Client: A loop valine, flanked by proline and glycine, meets several side chains of my nanobody. The target is a gamma-glutamylcyclotransferase AIG2-like domain-containing protein from Cyanophyceae.

Target: MLKVFVYGTLQPGEANFPRYCAPYHPHIEKAFIPGKLYQLPVGYPALTPEPGWVEGCLLRFRDPNVLGKLDVLEDYQPGRSPSLNEYQRRQAPVYTETKTLLTEAWVYGMTPEKVAQLGGTPFSGSRWTANQNFSNF

Starting nanobody: EVQLVESGGGLVKPGGSLRLSCAASGFTVSSRRMFWFRQAPGKEREFVSAIYEGDRTQYADSVKGRFTISRDNAKNSLYLQMNSLRAEDTAVYYCVTRESEYRPGAYYWGQGTLVTVSS

Co-folded model of the target and the binder:
Amino acid sequence: MLKVFVYGTLQPGEANFPRYCAPYHPHIEKAFIPGKLYQLPVGYPALTPEPGWVEGCLLRFRDPNVLGKLDVLEDYQPGRSPSLNEYQRRQAPVYTETKTLLTEAWVYGMTPEKVAQLGGTPFSGSRWTANQNFSNF
Amino acid sequence: EVQLVESGGGLVKPGGSLRLSCAASGFTVSSRRMFWFRQAPGKEREFVSAIYEGDRTQYADSVKGRFTISRDNAKNSLYLQMNSLRAEDTAVYYCVTRESEYRPGAYYWGQGTLVTVSS
Repeated sequence: MLKVFVYGTLQPGEANFPRYCAPYHPHIEKAFIPGKLYQLPVGYPALTPEPGWVEGCLLRFRDPNVLGKLDVLEDYQPGRSPSLNEYQRRQAPVYTETKTLLTEAWVYGMTPEKVAQLGGTPFSGSRWTANQNFSNF
Repeated sequence: EVQLVESGGGLVKPGGSLRLSCAASGFTVSSRRMFWFRQAPGKEREFVSAIYEGDRTQYADSVKGRFTISRDNAKNSLYLQMNSLRAEDTAVYYCVTRESEYRPGAYYWGQGTLVTVSS
């Protein structure tokens, strides 16, 4: 069972979920991760391990090959120099809203230094959405 | 085919000004997010400024108040007005756009124009 925590364009109702997640019929659960959200000028968010509390979704996939497809989307290559990857993939603890540990899951994040290089600014909410008027899911 | 061609770089003394231009073809500059990035010797490429489809702008903290991004839709061009230049602004400046707003790494980069700030 492949476990991925998503907080950006891969969330249900966001731009990448239909193409990259929905065909594999994941189990979807609201979940939370320690970290801080940023909005990048290029249009998608970043998560840093800085202090904070971020709402997203825990996706559970039966097909482990989905991870390789997500790596392509996120332009992450495990054998490439870290400086050439925008996102880094790591295992991290994921929690319920009441801060009870759910599981370890994969997450695509950035360092604060990379966020600054890309012009990221702190996101004002705990849950990212591309459309601030997008309230219907 | 998307093409981006920068011009206007050169040598300037500290406190001076330059205006960079970027001629775009293969798309309309008003239809996409447009960016300036720069790369100083020995450093990674870094964000300088953005202009969004609705003309909202954003600047890196290091250039706020000194640099102004703009575009001319009739000329299909992007500009960066750089004032109060400092030695730290020495870099190759790149005009940048992206193919898709939701795919990391999907950028089109120009060839770059060199800006040197030196006394």

Consultant: That is target Val42, numbering each chain sequentially rather than by an antibody scheme. All structures and effects here come from a prediction model, and real binding may differ.

Client: In the binder's CDR3, Glu101 has no steady contact and Arg103 grazes target Tyr44 and Leu73. Is E101Q with R103L deleterious?

Consultant: Yes, it is predicted to be, so the start remains the working design. Neither new residue gains a firm contact, and binder Arg98 loses its hydrogen bond to the target's Val42 backbone, which may explain the drop.

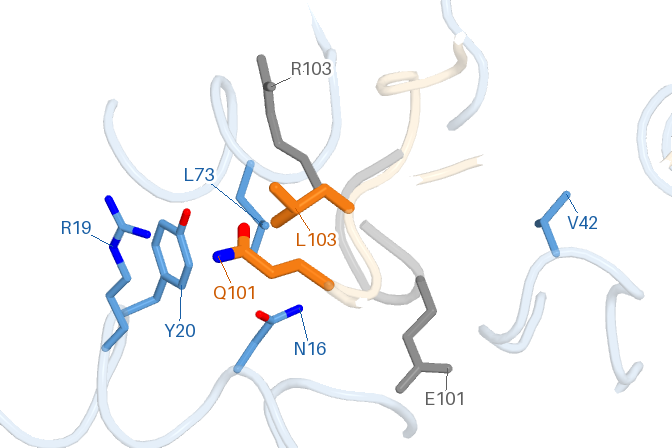
R103L and E101Q near target Asn16, Tyr20 and Leu73, with old side chains gray, new ones orange and target residues blue. In every panel, a dashed line is a polar contact in that particular model; the discussion ignores those that don't recur across predictions.

Client: In CDR1, Ser31 has no steady contact and Arg33 skims target Pro41, Val42 and Gly43. Classify S31E with R33W.

Consultant: Strongly affinity-enhancing, as modelled; this becomes the working design. Binder Trp33 rests against target Val42 and Gly43, while binder Glu31 finds no partner. Glycine leaves the backbone accessible to a flat ring, so tryptophan is the likelier contributor, though the replacements come together.

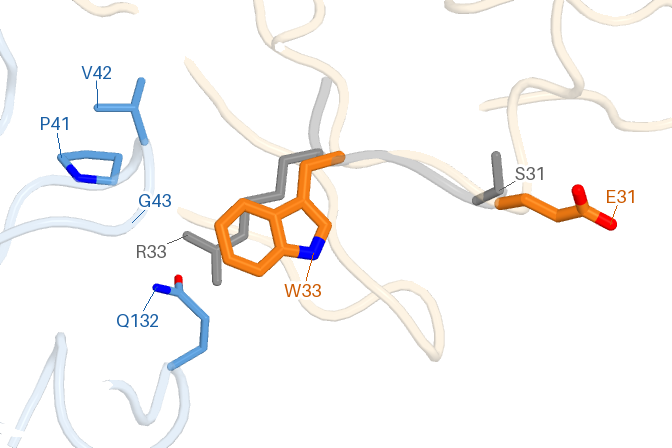
R33W and S31E near target Pro41, Val42 and Gly43.

Client: Gln58 in CDR2 touches target Pro41 and hydrogen-bonds to Asn136; binder Arg98 bonds to the target's Val42 backbone. Is Q58T with R98Y worth pursuing?

Consultant: No, it is expected to bind far worse. The mutant has no reliable placement, so lost hydrogen bonds are only a possible cause.

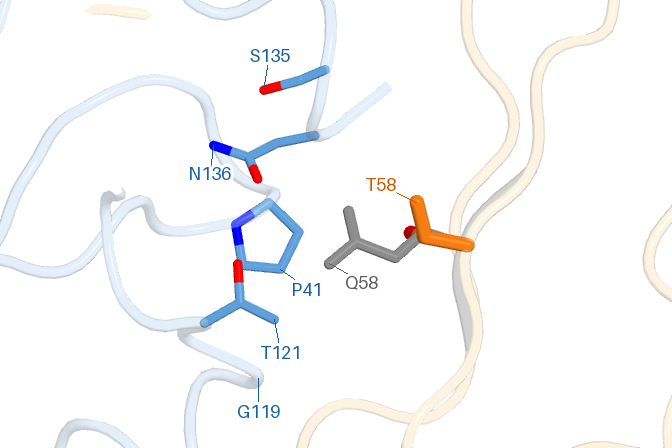
Q58T near target Pro41 and Asn136.

Client: In CDR3, Tyr102 touches target Thr9, Ala15 and Gly43. Binder Tyr107 touches target Val42 and hydrogen-bonds to Tyr44 and Glu86. Is Y102I with Y107I a gain or a loss?

Consultant: Seemingly a wash in the prediction, so the working design stands. Both isoleucines meet target Tyr44, and binder position 102 keeps its backbone bond to target Asn16. Hydrophobic packing and a new salt bridge, from binder Glu44 to target Lys114, may offset the lost hydrogen bonds.

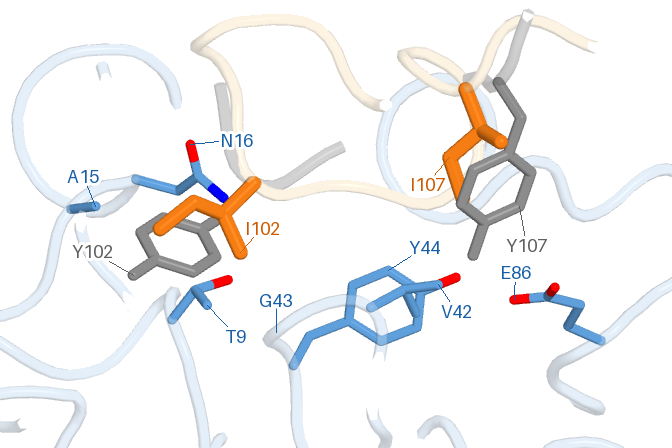
Y102I and Y107I near target Thr9, Asn16, Tyr44 and Glu86.

Client: Tyr52 in CDR2 hydrogen-bonds to the backbone of target Pro41, a residue binder Gln58 also touches. Say what Y52L with Q58Y does to the interaction.

Consultant: It loosens the predicted interaction greatly, leaving no dependable pose. Leucine lacks the bonding hydroxyl, and tyrosine may be too bulky at binder position 58.

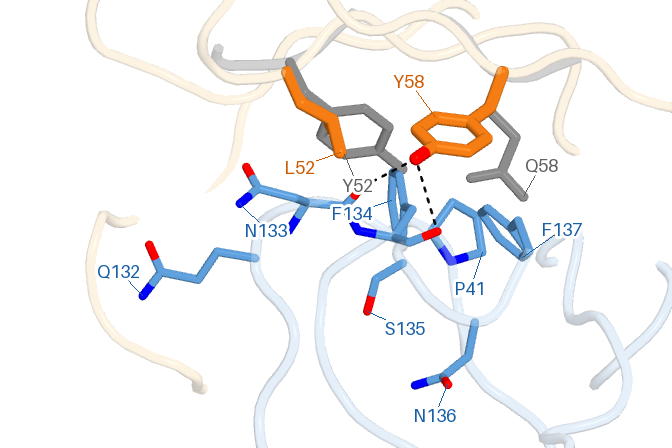
Q58Y and Y52L near target Pro41, Phe134 and Asn136.

Client: Binder Arg98 bonds to target Val42, and Gly105 in CDR3 brushes target Tyr44, Asp75 and Glu86. Can R98W with G105H out-bind the working design?

Consultant: No, it is predicted to fall far short, with no trustworthy contacts to read. Either new ring could crowd the loop, and glycine allows backbone shapes that histidine disfavors.

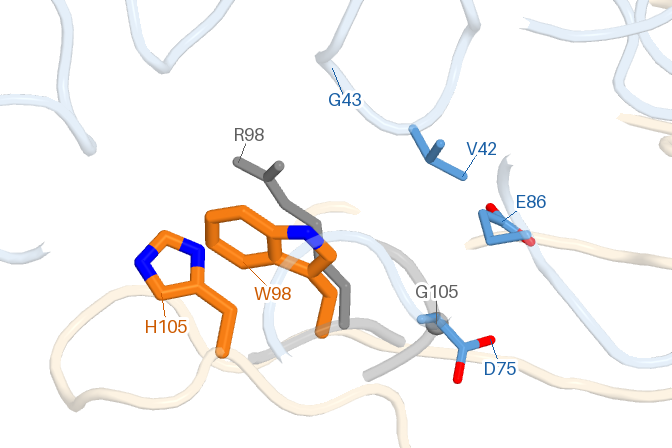
R98W and G105H laid onto the earlier design's pose, near target Val42, Asp75 and Glu86.

Client: Phe35 in CDR1 lies against target Pro41 and Val42; binder Gln58 meets target Pro41 and Asn136. Is F35M with Q58T deleterious?

Consultant: Yes, severely so in the model. Methionine keeps only target Val42, and threonine holds nothing steadily. Both positions release target Pro41, suggesting that covering its ring matters.

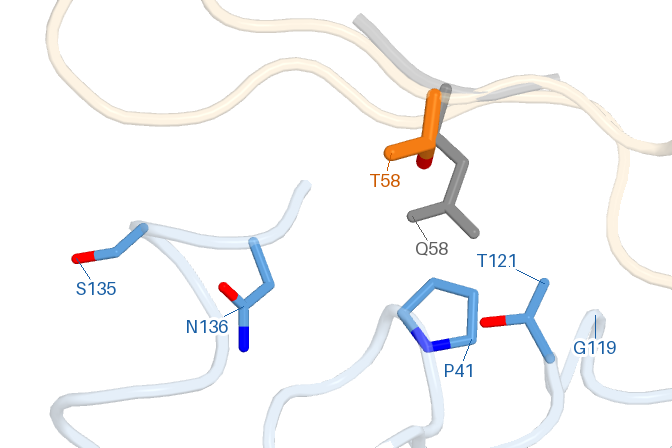
Q58T near target Pro41, Gly119 and Asn136.

Client: Arg56 in CDR2 grazes target Asn133 and Ser135. Pro104 in CDR3 nestles among target Tyr44, Leu73, Glu74, Glu86 and Tyr87. Classify R56Y with P104I.

Consultant: Sharply affinity-reducing, by prediction. Binder Tyr56 has no steady partner, while Ile104 gains a backbone bond to target Leu73 but leaves Glu86. Binder Gln58 also slips off target Pro41. Proline's rigidity may help seat the nanobody, though its role is not isolated.

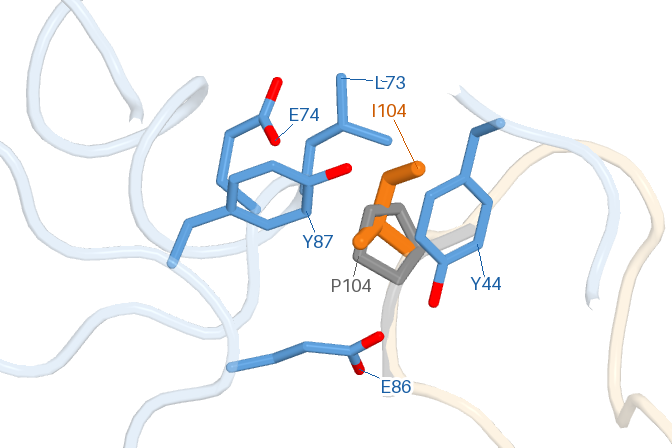
P104I among target Tyr44, Leu73, Glu74, Glu86 and Tyr87.

Client: Binder Phe35 covers target Pro41 and Val42, while binder Arg56 just reaches target Ser135. Is F35L with R56F worth pursuing?

Consultant: No, computed binding is far worse, and the mutant's placement is uncertain. Leucine may cover that nonpolar patch less well than an aromatic ring.

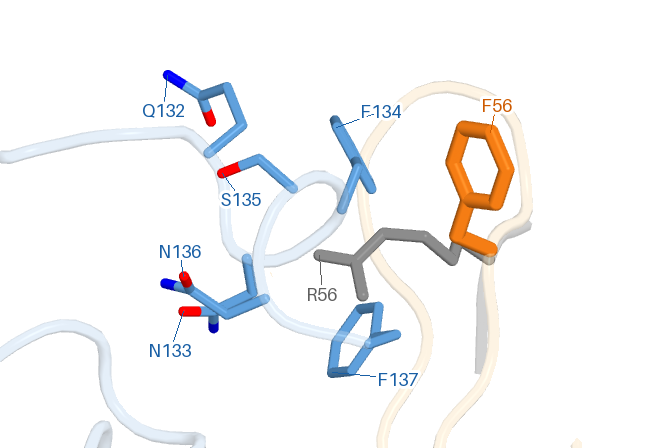
R56F near target Asn133 and Ser135.

Client: Ser30 in CDR1 has no steady contact; binder Arg103 skims target Tyr20, Tyr44 and Leu73. Is S30G with R103K a gain or a loss?

Consultant: Seemingly neither, as computed, and it is not carried forward. Binder Lys103 leans on target Leu73, while binder Gly30 stays free. One long, positive side chain apparently substitutes for another.

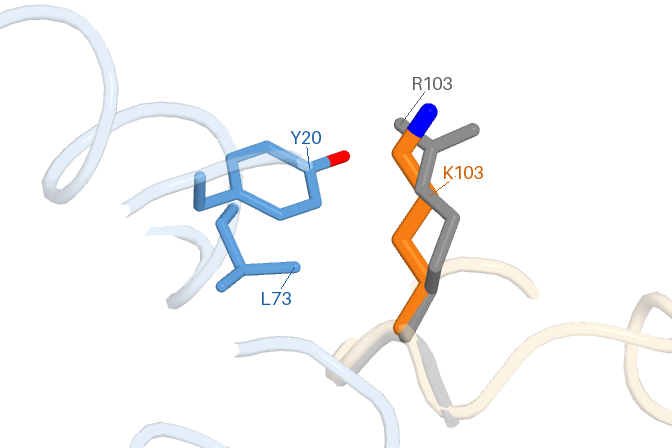
R103K near target Tyr20 and Leu73.

Client: Binder Phe35 touches target Pro41 and Val42, and binder Tyr107 bonds to target Tyr44 and Glu86. Say what F35M with Y107M does.

Consultant: It loosens the modelled interaction. Both methionines touch only target Val42. Since binder Tyr107 gives way to isoleucine without net cost in an earlier mutant, uncovering target Pro41 seems the likelier cause.

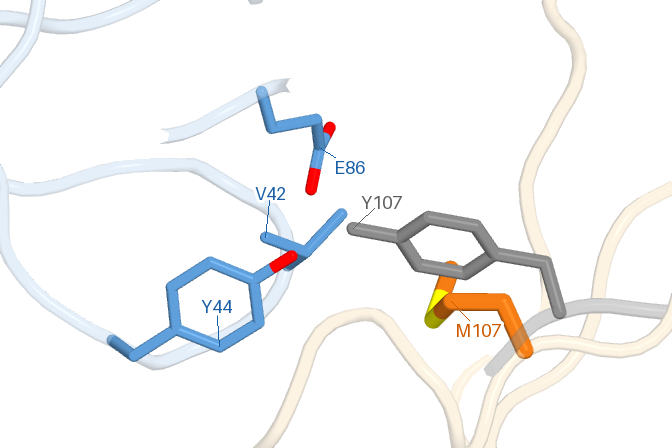
Y107M near target Val42, Tyr44 and Glu86.

Client: Binder Arg56 brushes target Asn133 and Ser135, and binder Gln58 bonds to target Asn136. Can R56F with Q58L out-bind the working design?

Consultant: No, predicted binding falls far short, and no convincing complex emerges. Two hydrophobic side chains may suit this polar stretch poorly.

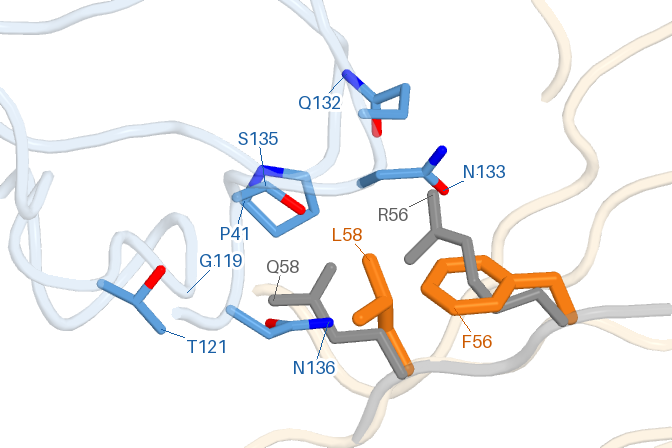
Q58L and R56F laid onto the earlier design's pose, near target Pro41, Ser135 and Asn136.

Client: Binder Trp33 rests on target Val42 and Gly43; binder Tyr107 bonds to target Tyr44 and Glu86. Is W33R with Y107R deleterious?

Consultant: Yes, the expected loss is large. Binder Arg107 forms a salt bridge with target Glu86, and binder Arg33 bonds to the target's Pro41 backbone, a bond binder Tyr52 loses. These polar contacts apparently cannot replace the aromatic packing.

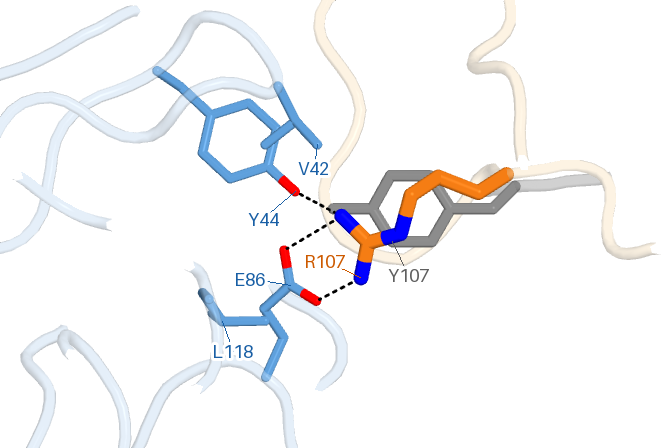
Y107R near target Val42, Tyr44 and Glu86.

Client: Binder Arg98 bonds to the target's Val42 backbone; binder Arg103 grazes target Tyr20, Tyr44 and Leu73. Classify R98N with R103K.

Consultant: Affinity-enhancing in the prediction, and both join the working design. Binder Asn98 keeps the bond, Lys103 only brushes target Tyr44, and binder Glu53 now meets target Phe137. The backbone bond seems to need no positive charge, and R103K's earlier neutral pairing tentatively points to asparagine for the gain.

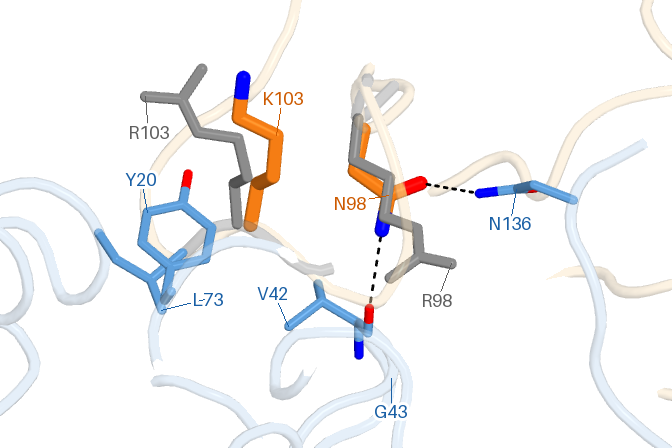
R98N and R103K near target Tyr20, Val42 and Leu73.

Client: Arg32 in CDR1 has no steady contact, while binder Asn98 bonds to target Val42. Is R32Y with N98Q worth pursuing?

Consultant: No, it is modelled to bind far worse. Without a reliable pose, the contacts cannot explain why.

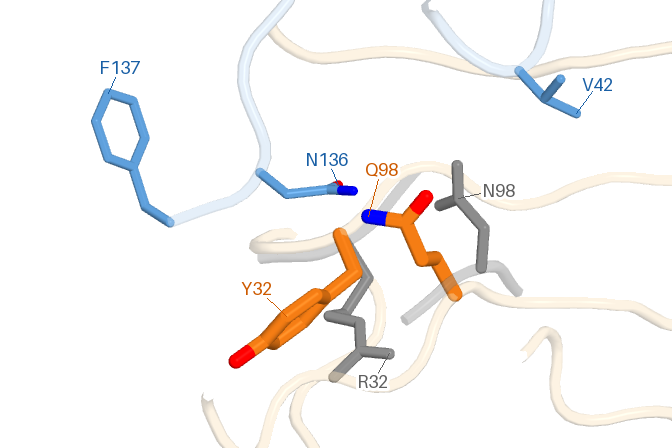
N98Q and R32Y laid onto the earlier design's pose, near target Val42, Asn136 and Phe137.

Client: Binder Asn98 holds that same bond, and binder Glu101 now skims target Val42, Phe134 and their neighbors. Is N98Q with E101R a gain or a loss?

Consultant: Seemingly a gain, by prediction, making this the working design. Binder Gln98 both bonds to and presses against target Val42, and binder Arg101 meets target Phe137, an aromatic partner that suits arginine. Either could help. Glutamine's acceptability here casts suspicion on R32Y in the previous mutant.

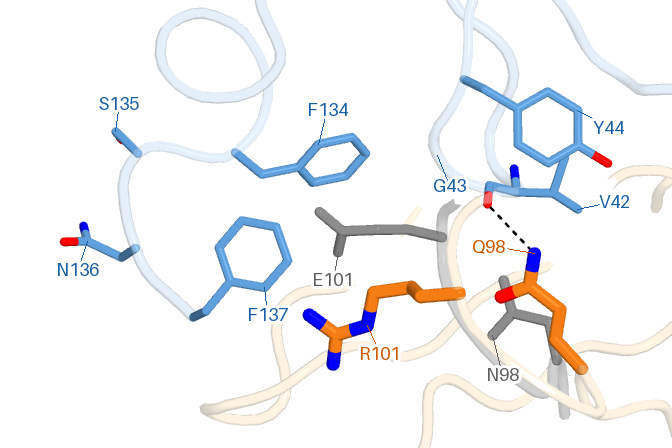
E101R and N98Q near target Val42, Phe134 and Phe137.

Client: Binder Phe35 covers target Pro41 and Val42; binder Pro104 sits among target Tyr44, Leu73 and Tyr87. Can F35L with P104V out-bind the working design?

Consultant: No, it is expected to fall far short, and its position is unresolved. Each replacement removes a ring, so shape may matter more than hydrophobicity alone.

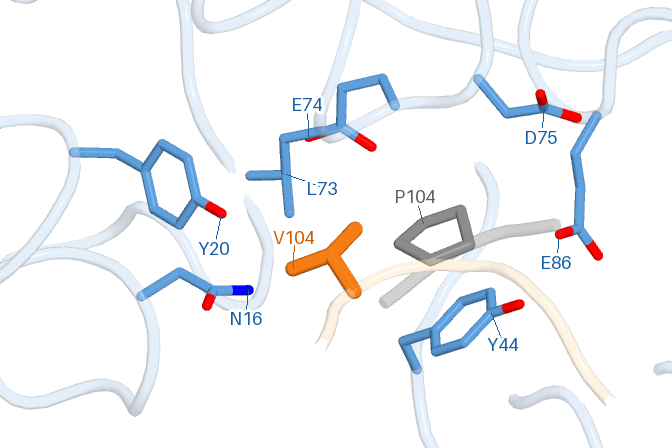
P104V laid onto the earlier design's pose, near target Tyr44, Leu73 and Glu86.

Client: Binder Tyr52 bonds to the target's Pro41 backbone and touches Phe134; binder Lys103 grazes target Tyr44 and Leu73. What does Y52F with K103N do against the working design?

Consultant: It falls far short in predicted binding, with no credible pose. Phenylalanine lacks the bonding hydroxyl, a plausible cause, though K103N may contribute.

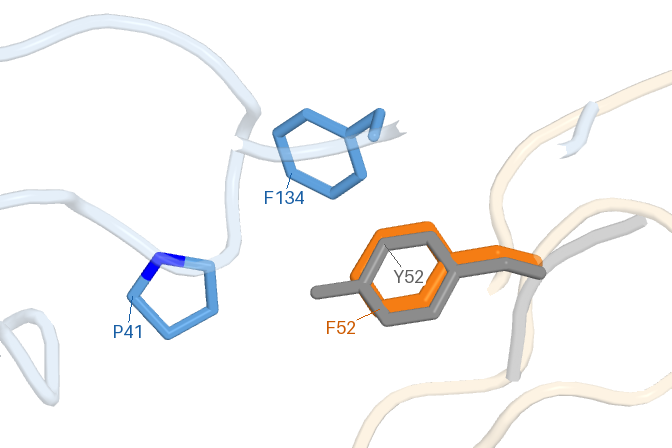
Y52F near target Pro41 and Phe134.

Client: Which design comes out best overall?

Consultant: The one carrying S31E, R33W, R98Q, E101R and R103K. It is predicted to bind far better than the start, with a confidently modelled interface.

Final nanobody: EVQLVESGGGLVKPGGSLRLSCAASGFTVSERWMFWFRQAPGKEREFVSAIYEGDRTQYADSVKGRFTISRDNAKNSLYLQMNSLRAEDTAVYYCVTQESRYKPGAYYWGQGTLVTVSS

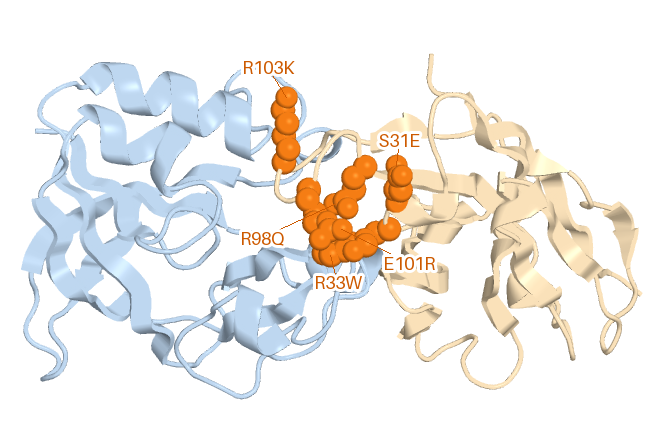
The final complex, with the target pale blue, the binder pale orange and side chains that differ from the start as orange spheres.

Client: What does this target want from a binder?

Consultant: The predictions favor aromatic cover over the target's Pro41, Val42 and Gly43, supplied by binder Trp33, Phe35 and the unvaried framework Phe47. They also favor hydrogen bonds to that stretch's backbone, from binder Tyr52 and an amide side chain at position 98. Binder Gln58 adds contact with target Pro41, and binder Pro104 fits against target Tyr44, Tyr87 and the helical Leu73 and Glu74.

Elsewhere on the binder, arginine suits position 101, lysine or arginine suits 103, and 102 and 107 tolerate isoleucine together. Because replacements come in pairs, individual blame is uncertain, but the predictions argue against aromatics at 98, removing the rings at 33, 35 or 104, and replacing Tyr52 or Gln58. Even binder Arg32 and Arg56, with little direct contact, deserve caution before any aromatic replacement.